# Exploring an antibody interface with a UPF0033 domain

The target was a small UPF0033 domain-containing protein from Alphaproteobacteria. Its binding site spanned strands, a neighbouring helix and connecting loops, mixing hydrophobic and charged side chains.

Target sequence: MENTPNGLLDAQGLKCPLPVLRARKSIRSIEIGAMLTVLATDPAAPDDFKAFCDQAGHELISSKDVDGVITITLRRGR

Starting antibody Fv: VH: EVQLVESGGGVVQPGRSLRLSCAASGFKLSRRSMHWVRQAPGKGPEWVAVIFGLVDILHSADSVKGRFTISRDNSFNTLYLQMNSLGPEDTAVYYCARDHGRPRGRDRDRSRMFWGQGTLVTVSS VL: QSVLTQPPSVSGAPGQRVTISCTGSSSDTDDGDNMHWYQQLPGRAPKLLIFDYSKRPSGVPDRFSGSKSGTSASLAITGLQTEDEAYYYCQSWDIFNLRMVFGGGTKVTVL

The two are predicted to dock like this:
């Protein structure tokens, strides 16, 4: 099974607010209803993305931390 | 002590498939982002695909998307590139490469590379 | 989509200084120090020469140096030697398009 998401942003190593700022740009390049996967390492990223999704009208699907690499999945709502 | 040894290259006809292998020693493949990069004769390098360390997320260049699949086998500490529907434009030396950064370290976000020696793939009738 | 532009060739006599430019798009200027240089000797795999614009890995002679100026990076080779005859590539990581981008390469010829 190929693990290739609809949209992908590699924000590892970036600190707040950069992951969300980059995601705001990246999410506009995928269709409404499609998913963006974000790789992050800033511990603040899950809370920041929940706030982003709430404010921008997107859906936070999941946030999963594997030994410091956080995979955040959101669905574009608008 | 770190080594990357590619194999599986050769001469094949258009439309055929090949699987490249990259045997790694001196580090655990599962913990590092790993790449395939190719270089056509007389040209600069062209990035092909990545598998990210610690997570099994894959990404490939548009030029090979749907035809090439990167994977790894942690039991044999080996990286693979499955290449389907090969055409003449895929003729190149294929290198596997380790991202020097760790998944969470400063160096990871800079994506600099340690390269293997390469294996030649020639697509020709 | 980023493009890294390098001159196709430069030349110098032994002992001279040569420089190689690498010009990228403005879209990748905010990603920190992510421009790298590789040396590729004939018949060999590329080898990391300079990272993060100007940092030199252990084992690379100090006659190789790198710098940043605006949207451009520069590699300098001082005290040019015959063994420096090679291709030199710049490289960056484009986080928006999620791909690694290489320059087309510069052949350094030692006269």

Nothing here was made or tested in a lab, and every structure and binding effect is a prediction. Numbering is sequential along each chain. Antibody residues are labelled heavy or light, and unlabelled residues belong to the target.

At the start, heavy F52, L54, V55, I57 and H59 in CDR-H2 covered the target's strands around L8, L39 and V69. Light I95 and F96 in CDR-L3 met the helix at R22. Salt bridges joined heavy R31 to D67 and light D31 to R22. This design served as the first lead.

## Mutant 1: CDR-H2 and CDR-H3

Heavy V55->I with heavy S111->D gave a poorer predicted binder. Heavy V55 had rested against V69, while heavy S111 had no consistent contact. The mutant could not be placed reliably, so neither the extra bulk nor the added charge could be singled out.

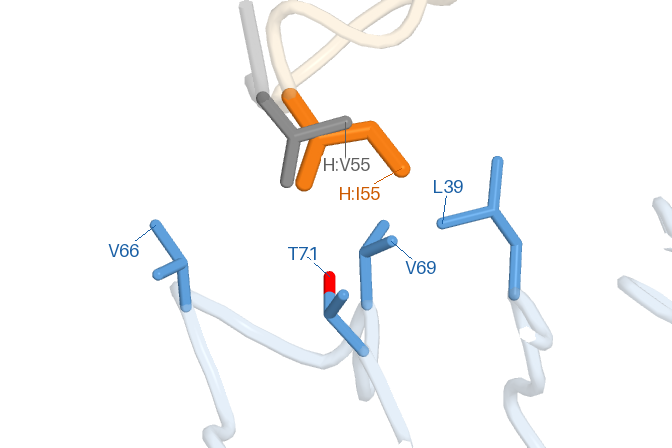
Heavy V55->I laid onto the earlier pose near L39, V66 and V69, with the old side chain gray, the new one orange and target residues blue. The close-ups each come from a single predicted structure, whose polar contacts are dashed; a bond that most other predictions lack is treated as absent in the text.

## Mutant 2: CDR-H2 and CDR-L3

Heavy D56->A and light F96->G were predicted to destabilize the complex, and its arrangement became uncertain. Heavy D56 had bonded to N3 through its backbone, which alanine could in principle still do. Light F96 had lain against R22 and K25. Glycine removes that ring and loosens the loop, making it the likelier cause.

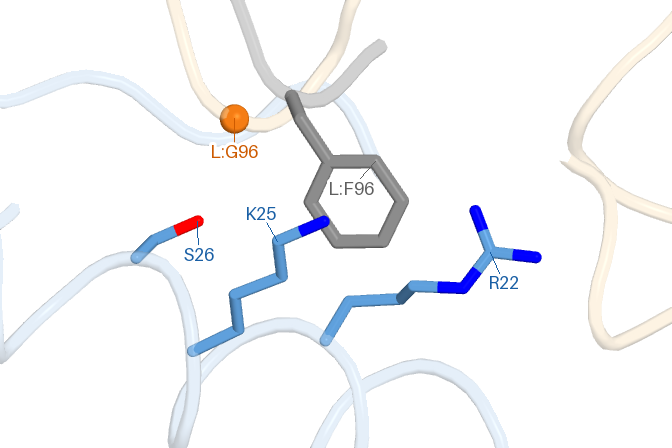
Light F96->G beside R22, K25 and S26.

## Mutant 3: CDR-H2, CDR-L1 and CDR-L3

With heavy F52->Y, heavy L54->P, light D33->E and light L98->T, the modelled interface improved. This became the current lead.

Heavy Y52 kept the contacts with L8, D10 and L39, and heavy P54 kept those with D67 and V69. Light E33 just reached R22. Light T98 touched L8, L9 and D10, where leucine had met only L8.

The antibody also shifted. Light F96 left K25 for G7 and L8, light I95 traded R22 for S26, and heavy L58 lost its backbone bond to N3. The smaller threonine may have let CDR-L3 settle along the strand, although no edit was isolated.

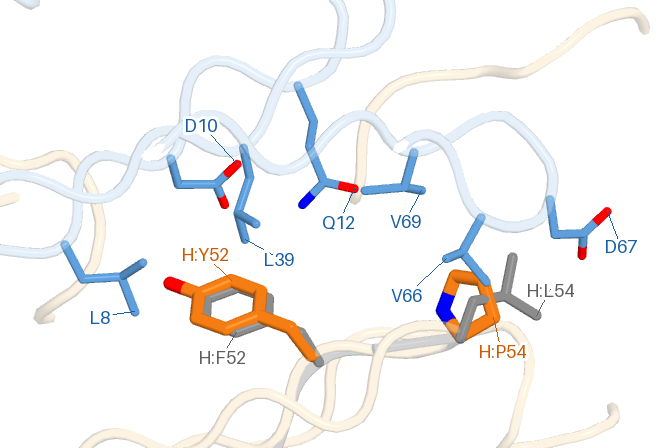
Heavy F52->Y and heavy L54->P with L8, D10, L39, D67 and V69.

## Mutant 4: CDR-H2 and CDR-L3

The modelled interface deteriorated sharply with heavy I57->T and light T98->L. Both positions had contacted L8, and no dependable binding geometry remained. Threonine offers L8 less hydrophobic surface than isoleucine, while the restored leucine may not have suited the shifted CDR-L3.

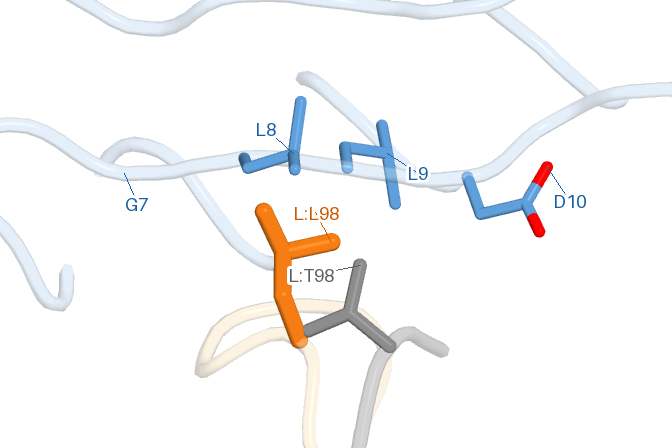
Light T98->L laid onto the earlier pose beside L8, L9 and D10.

## Mutant 5: CDR-H3, CDR-L1 and CDR-L3

Heavy P103->R, light G32->L, light I95->S and light T98->S left predicted binding about unchanged, so the current lead stayed.

Light S95 exchanged contact with K25 and S26 for a hydrogen bond to R22. Light S98 bonded to the L8 backbone but gave up L9 and D10. Heavy R103 newly grazed T41 and D67, and light L32 lost glycine's faint contact with R22. As the pose moved, heavy Y52 bonded to D10 and light F96 left G7 and L8. New polar bonds may have offset lost packing.

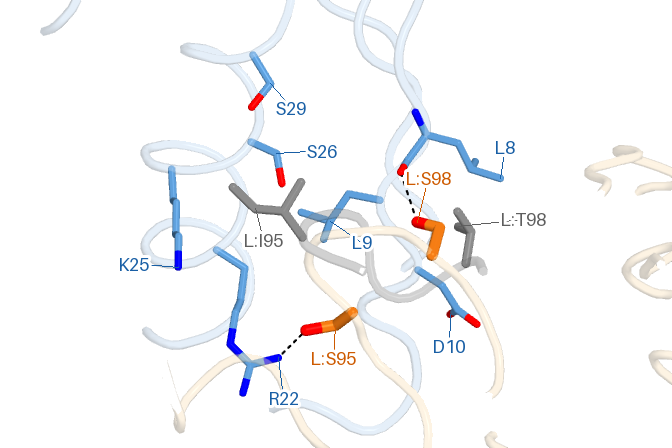
Light T98->S and light I95->S with L8, D10, R22, K25 and S26.

## Mutant 6: CDR-H2 and CDR-H3

Pairing heavy I57->W with heavy R104->M produced a poorer predicted binder. Tryptophan kept L8 and reached P5 and T37, while heavy position 104 swapped a marginal contact with Q12 for one with G68. Heavy V55 gained L39, but light T98 lost D10. The contacts did not clearly explain the decline.

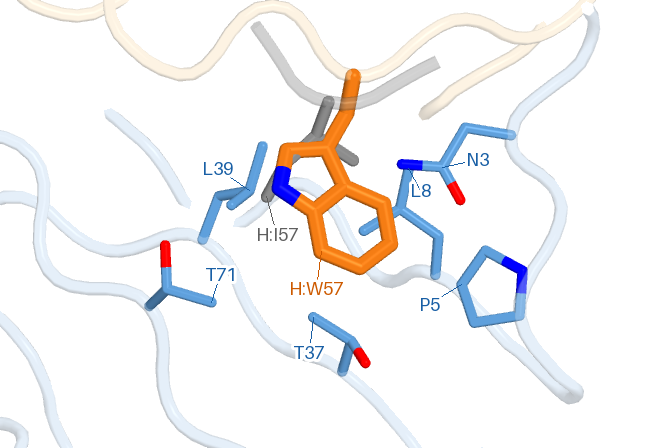
Heavy I57->W near P5, L8 and T37.

## Mutant 7: CDR-H2 and CDR-L3

Heavy I57->Y plus light I95->Y was predicted to destabilize the complex severely. The isoleucines had sat against L8 on the strand and against K25 and S26 on the helix, respectively. With no trustworthy model of the mutant, crowding by one or both rings was only a plausible explanation.

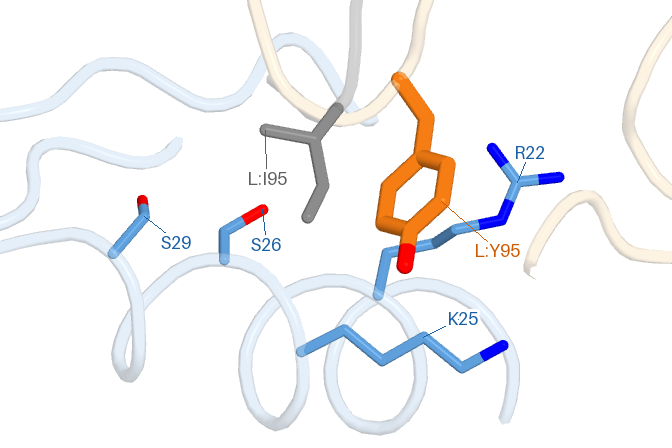
Light I95->Y near R22, K25, S26 and S29.

## Mutant 8: CDR-L1 and CDR-L3

Light D31->S and light T98->K made a much poorer predicted binder, with no well-defined placement. Light D31 had contacted R22, and serine removed a complementary charge there. Lysine put a long, charged side chain where light T98 had fitted against L8, L9 and D10. Even with an aspartate nearby, it may have been too large.

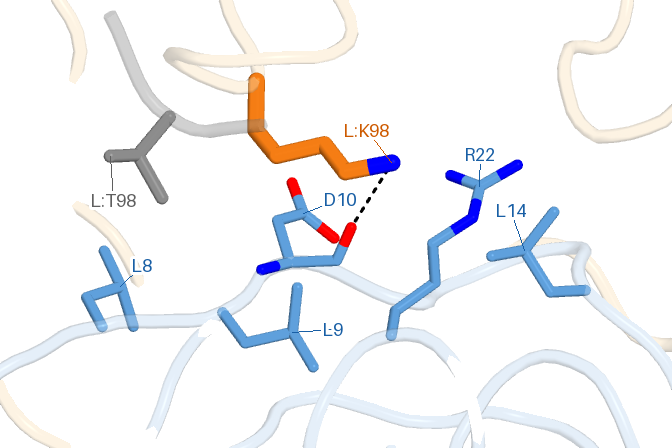
Light T98->K with L8, L9, D10 and R22.

## Mutant 9: CDR-H2 and CDR-L1

After heavy P54->A and light D31->Y, the modelled interface deteriorated. Proline had sat firmly against D67 and V69, whereas alanine only skimmed them and V66. Light Y31 lost the contact with R22. The antibody shifted, drawing light F96 off G7 and L8 and light I95 off S26. Looser contact on both sides probably contributed.

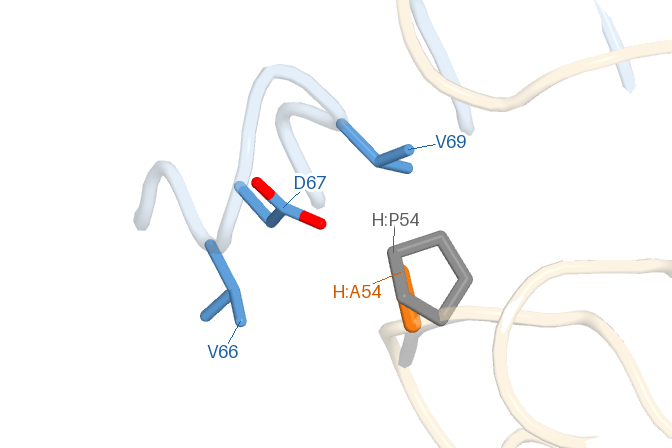
Heavy P54->A beside V66, D67 and V69.

## Mutant 10: CDR-H2, CDR-L1 and CDR-L3

Together, heavy V55->H, light D28->Q, light I95->L and light N97->V were predicted to destabilize the complex greatly. The mutant's position was unresolved, and there were several possible causes.

Histidine brought a polar ring to the hydrophobic V66 and V69. Glutamine could not keep light D28's salt bridge to K25, and leucine changed the shape facing K25 and S26. Valine removed the amide of light N97, a residue that had bonded to the D10 backbone.

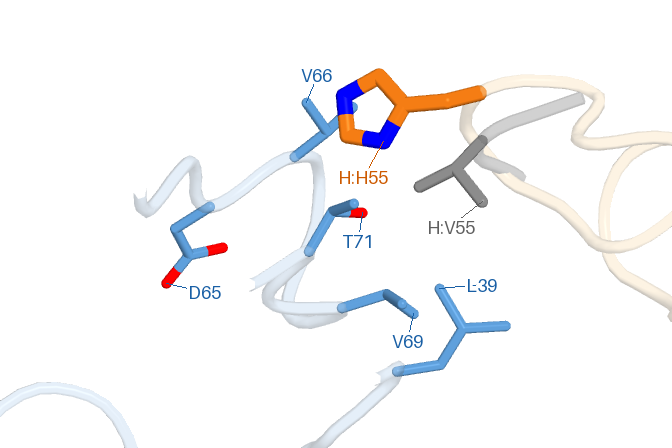
Heavy V55->H laid onto the earlier pose near L39, V66 and V69.

## Mutant 11: CDR-H3 and CDR-L3

The mutant carrying heavy R102->Y, heavy R104->H, light F96->L and light N97->D was a poorer predicted binder and could not be positioned with confidence.

Heavy R102 had contacted Q12 and G13, and heavy R104 had brushed Q12. Light F96 had nestled among G7, L8, L9, S26, I30 and L36, sharing a backbone hydrogen bond with D10. Leucine may have underfilled this pocket between strand and helix, while light D97 risked repelling D10.

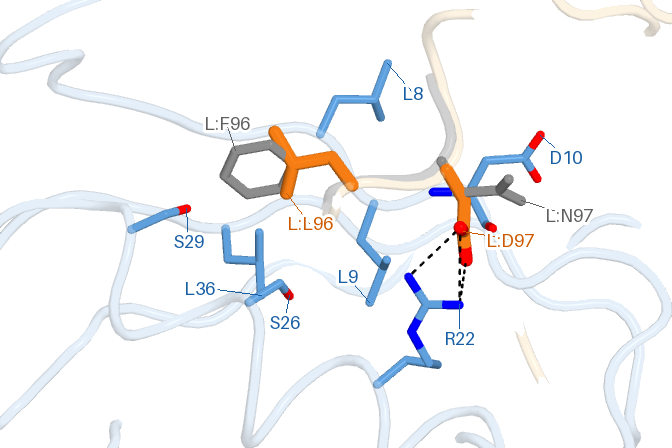
Light F96->L and light N97->D with L8, L9, D10, S26 and L36.

## Mutant 12: CDR-H1 and CDR-H3

Heavy R31->F and heavy R102->L were predicted to stabilize the complex, and both passed into the current lead.

Heavy R31 no longer had a steady partner, and phenylalanine found none either. Heavy L102 only grazed Q12, G13 and T41, a lighter touch than arginine's. However, the pose shifted so that heavy H100 met Q12 and heavy R110 formed a salt bridge with D10. The benefit may therefore have been indirect.

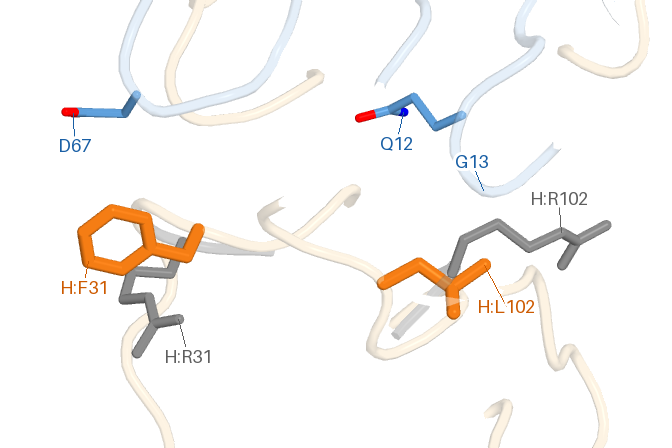
Heavy R102->L and heavy R31->F with Q12, G13 and D67.

## Mutant 13: CDR-H3 and CDR-L3

Heavy R108->S with light T98->L yielded a far poorer predicted binder that lacked a reliable pose. Heavy R108 had formed a salt bridge with D10 and bonded to the Q12 backbone, and serine has neither its charge nor its reach. Leucine again replaced the threonine beside L8, L9 and D10. Both mutants restoring it fared badly, though each carried another edit.

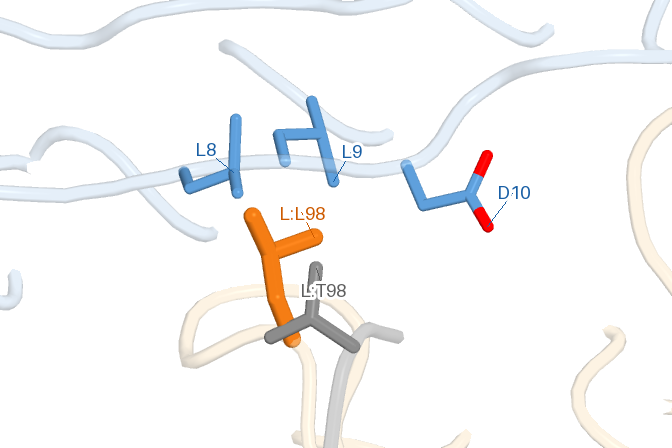
Light T98->L laid onto the earlier pose next to L8, L9 and D10.

## Mutant 14: CDR-H3 and CDR-L3

The modelled interface deteriorated under heavy D107->P and light I95->S. Proline settled against D10 and L14, where aspartate had only brushed G13 and K15. Light S95 again bonded to R22, giving up S26.

In the shifted pose, heavy H100 lost Q12 and heavy V55 moved from V69 to V66. Heavy R104 gained a bond to the D67 backbone, and heavy D99 no longer sat close to the like-charged D10. These mixed changes offered no clear explanation.

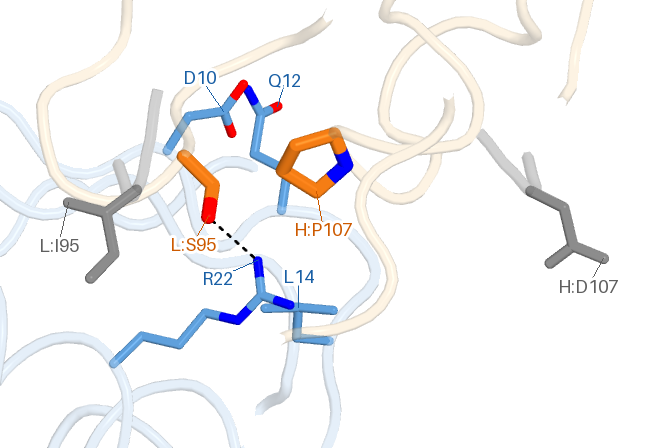
Light I95->S and heavy D107->P near D10, L14 and R22, with the old binder laid onto the new pose.

## Mutant 15: CDR-H3

Heavy D99->R and heavy R110->K gave a better predicted binder, which became the current lead.

Heavy D99 had held a negative charge near D10, and arginine turned that pairing into a salt bridge. Heavy position 110 gave up its own bridge to D10, with lysine lying against L14 instead. The accompanying shift brought light F96 to S29, moved heavy V55 from V69 to V66 and separated heavy H100 from Q12. Replacing repulsion with attraction was the likeliest benefit, though the edits were not tried separately.

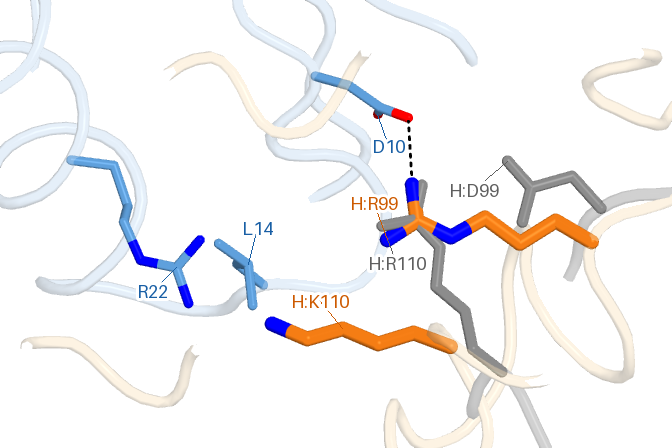
Heavy R110->K and heavy D99->R with D10, L14 and R22.

## Mutant 16: CDR-H2 and CDR-L3

With heavy G53->V and light F96->I, the modelled interface deteriorated drastically, leaving no credible placement. Heavy G53 had lightly touched V69, and valine may have crowded that spot or strained the loop. Light F96 had filled the pocket lined by L9, I30 and L36, where branched isoleucine probably could not mimic a flat ring.

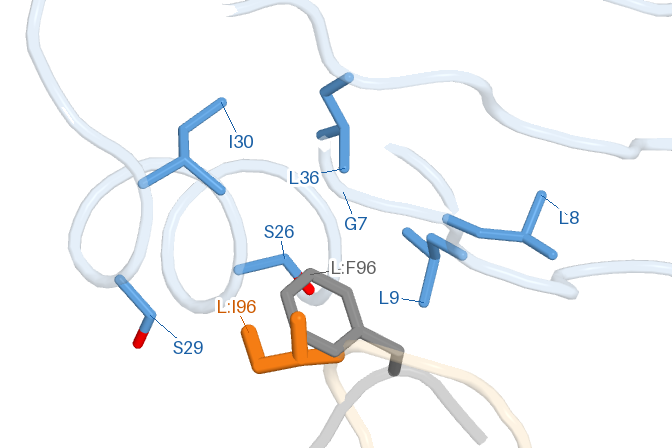
Light F96->I among G7, L8, L9, S26, S29, I30 and L36.

## Mutant 17: CDR-L1 and CDR-L3

Light E33->K and light F96->M were predicted to destabilize the complex. The charge reversal removed light E33's salt bridge to R22. Methionine kept L8, L9, S26, L36 and the backbone bond with D10, but lost G7, S29 and I30, suggesting a less complete fit. Heavy I57 and heavy L58 gained contacts near the target's N-terminus, which apparently did not compensate.

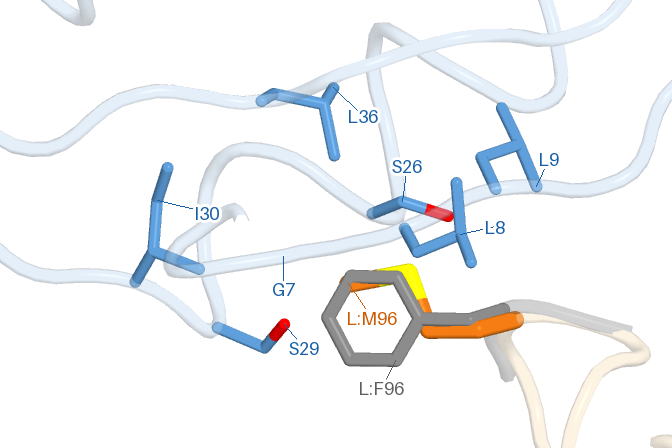
Light F96->M among G7, L8, L9, S26, S29, I30 and L36.

## Mutant 18: CDR-H2 and CDR-H3

Heavy Y52->F and heavy P103->R improved the modelled interface, making this the current lead.

Phenylalanine stayed against L8, D10 and L39 but gave up tyrosine's hydrogen bond to D10. Heavy R103 had no consistent contact, whereas proline had grazed Q12, G13 and T41. The hydroxyl may have been dispensable with heavy R99 serving D10, but the contacts did not explain the gain.

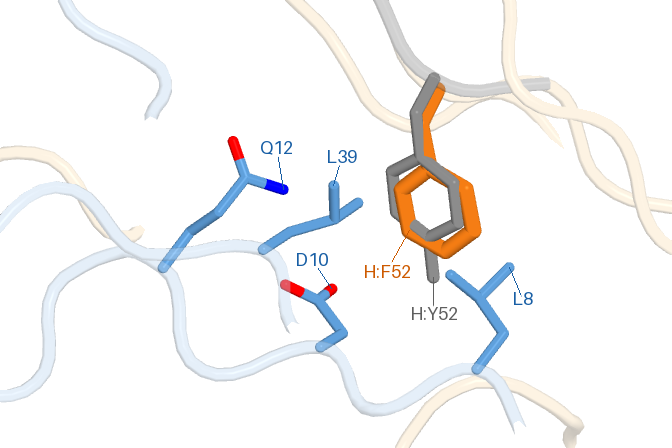
Heavy Y52->F with L8, D10, Q12 and L39.

## The final design

Mutant 18 was the best overall, a far better predicted binder than the start, with a confidently modelled interface. It carried heavy R31->F, L54->P, D99->R, R102->L, P103->R and R110->K, plus light D33->E and L98->T. Heavy position 52 had returned to phenylalanine.

Final sequence: VH: EVQLVESGGGVVQPGRSLRLSCAASGFKLSFRSMHWVRQAPGKGPEWVAVIFGPVDILHSADSVKGRFTISRDNSFNTLYLQMNSLGPEDTAVYYCARRHGLRRGRDRDKSRMFWGQGTLVTVSS VL: QSVLTQPPSVSGAPGQRVTISCTGSSSDTDDGENMHWYQQLPGRAPKLLIFDYSKRPSGVPDRFSGSKSGTSASLAITGLQTEDEAYYYCQSWDIFNTRMVFGGGTKVTVL

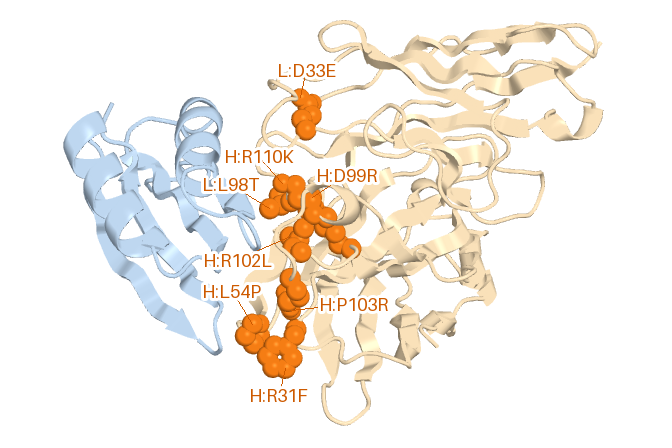
The final complex, with the target pale blue, the antibody pale orange and side chains that differ from the start as orange spheres.

## What this target wants

The predictions favored a grip on the L8 to D10 strand from both chains. Light F96 supplied an aromatic ring between that strand and the helix, while its backbone and light N97 hydrogen-bonded to D10. Small, polar light T98 lay alongside. Heavy F52, I57 and H59 covered L8, compact heavy P54 and V55 met the patch around V66, and light I95 rested on the helix.

Around D10, the models favored positive charge, supplied by heavy R99, with heavy K110 against L14 and heavy L102 against Q12.

Because edits always came in groups, the warnings are tentative. The predictions disfavored replacing light F96 or heavy I57, enlarging light T98, heavy G53 or heavy V55, placing acids near D10, and removing the CDR-L1 acids that faced R22 and K25.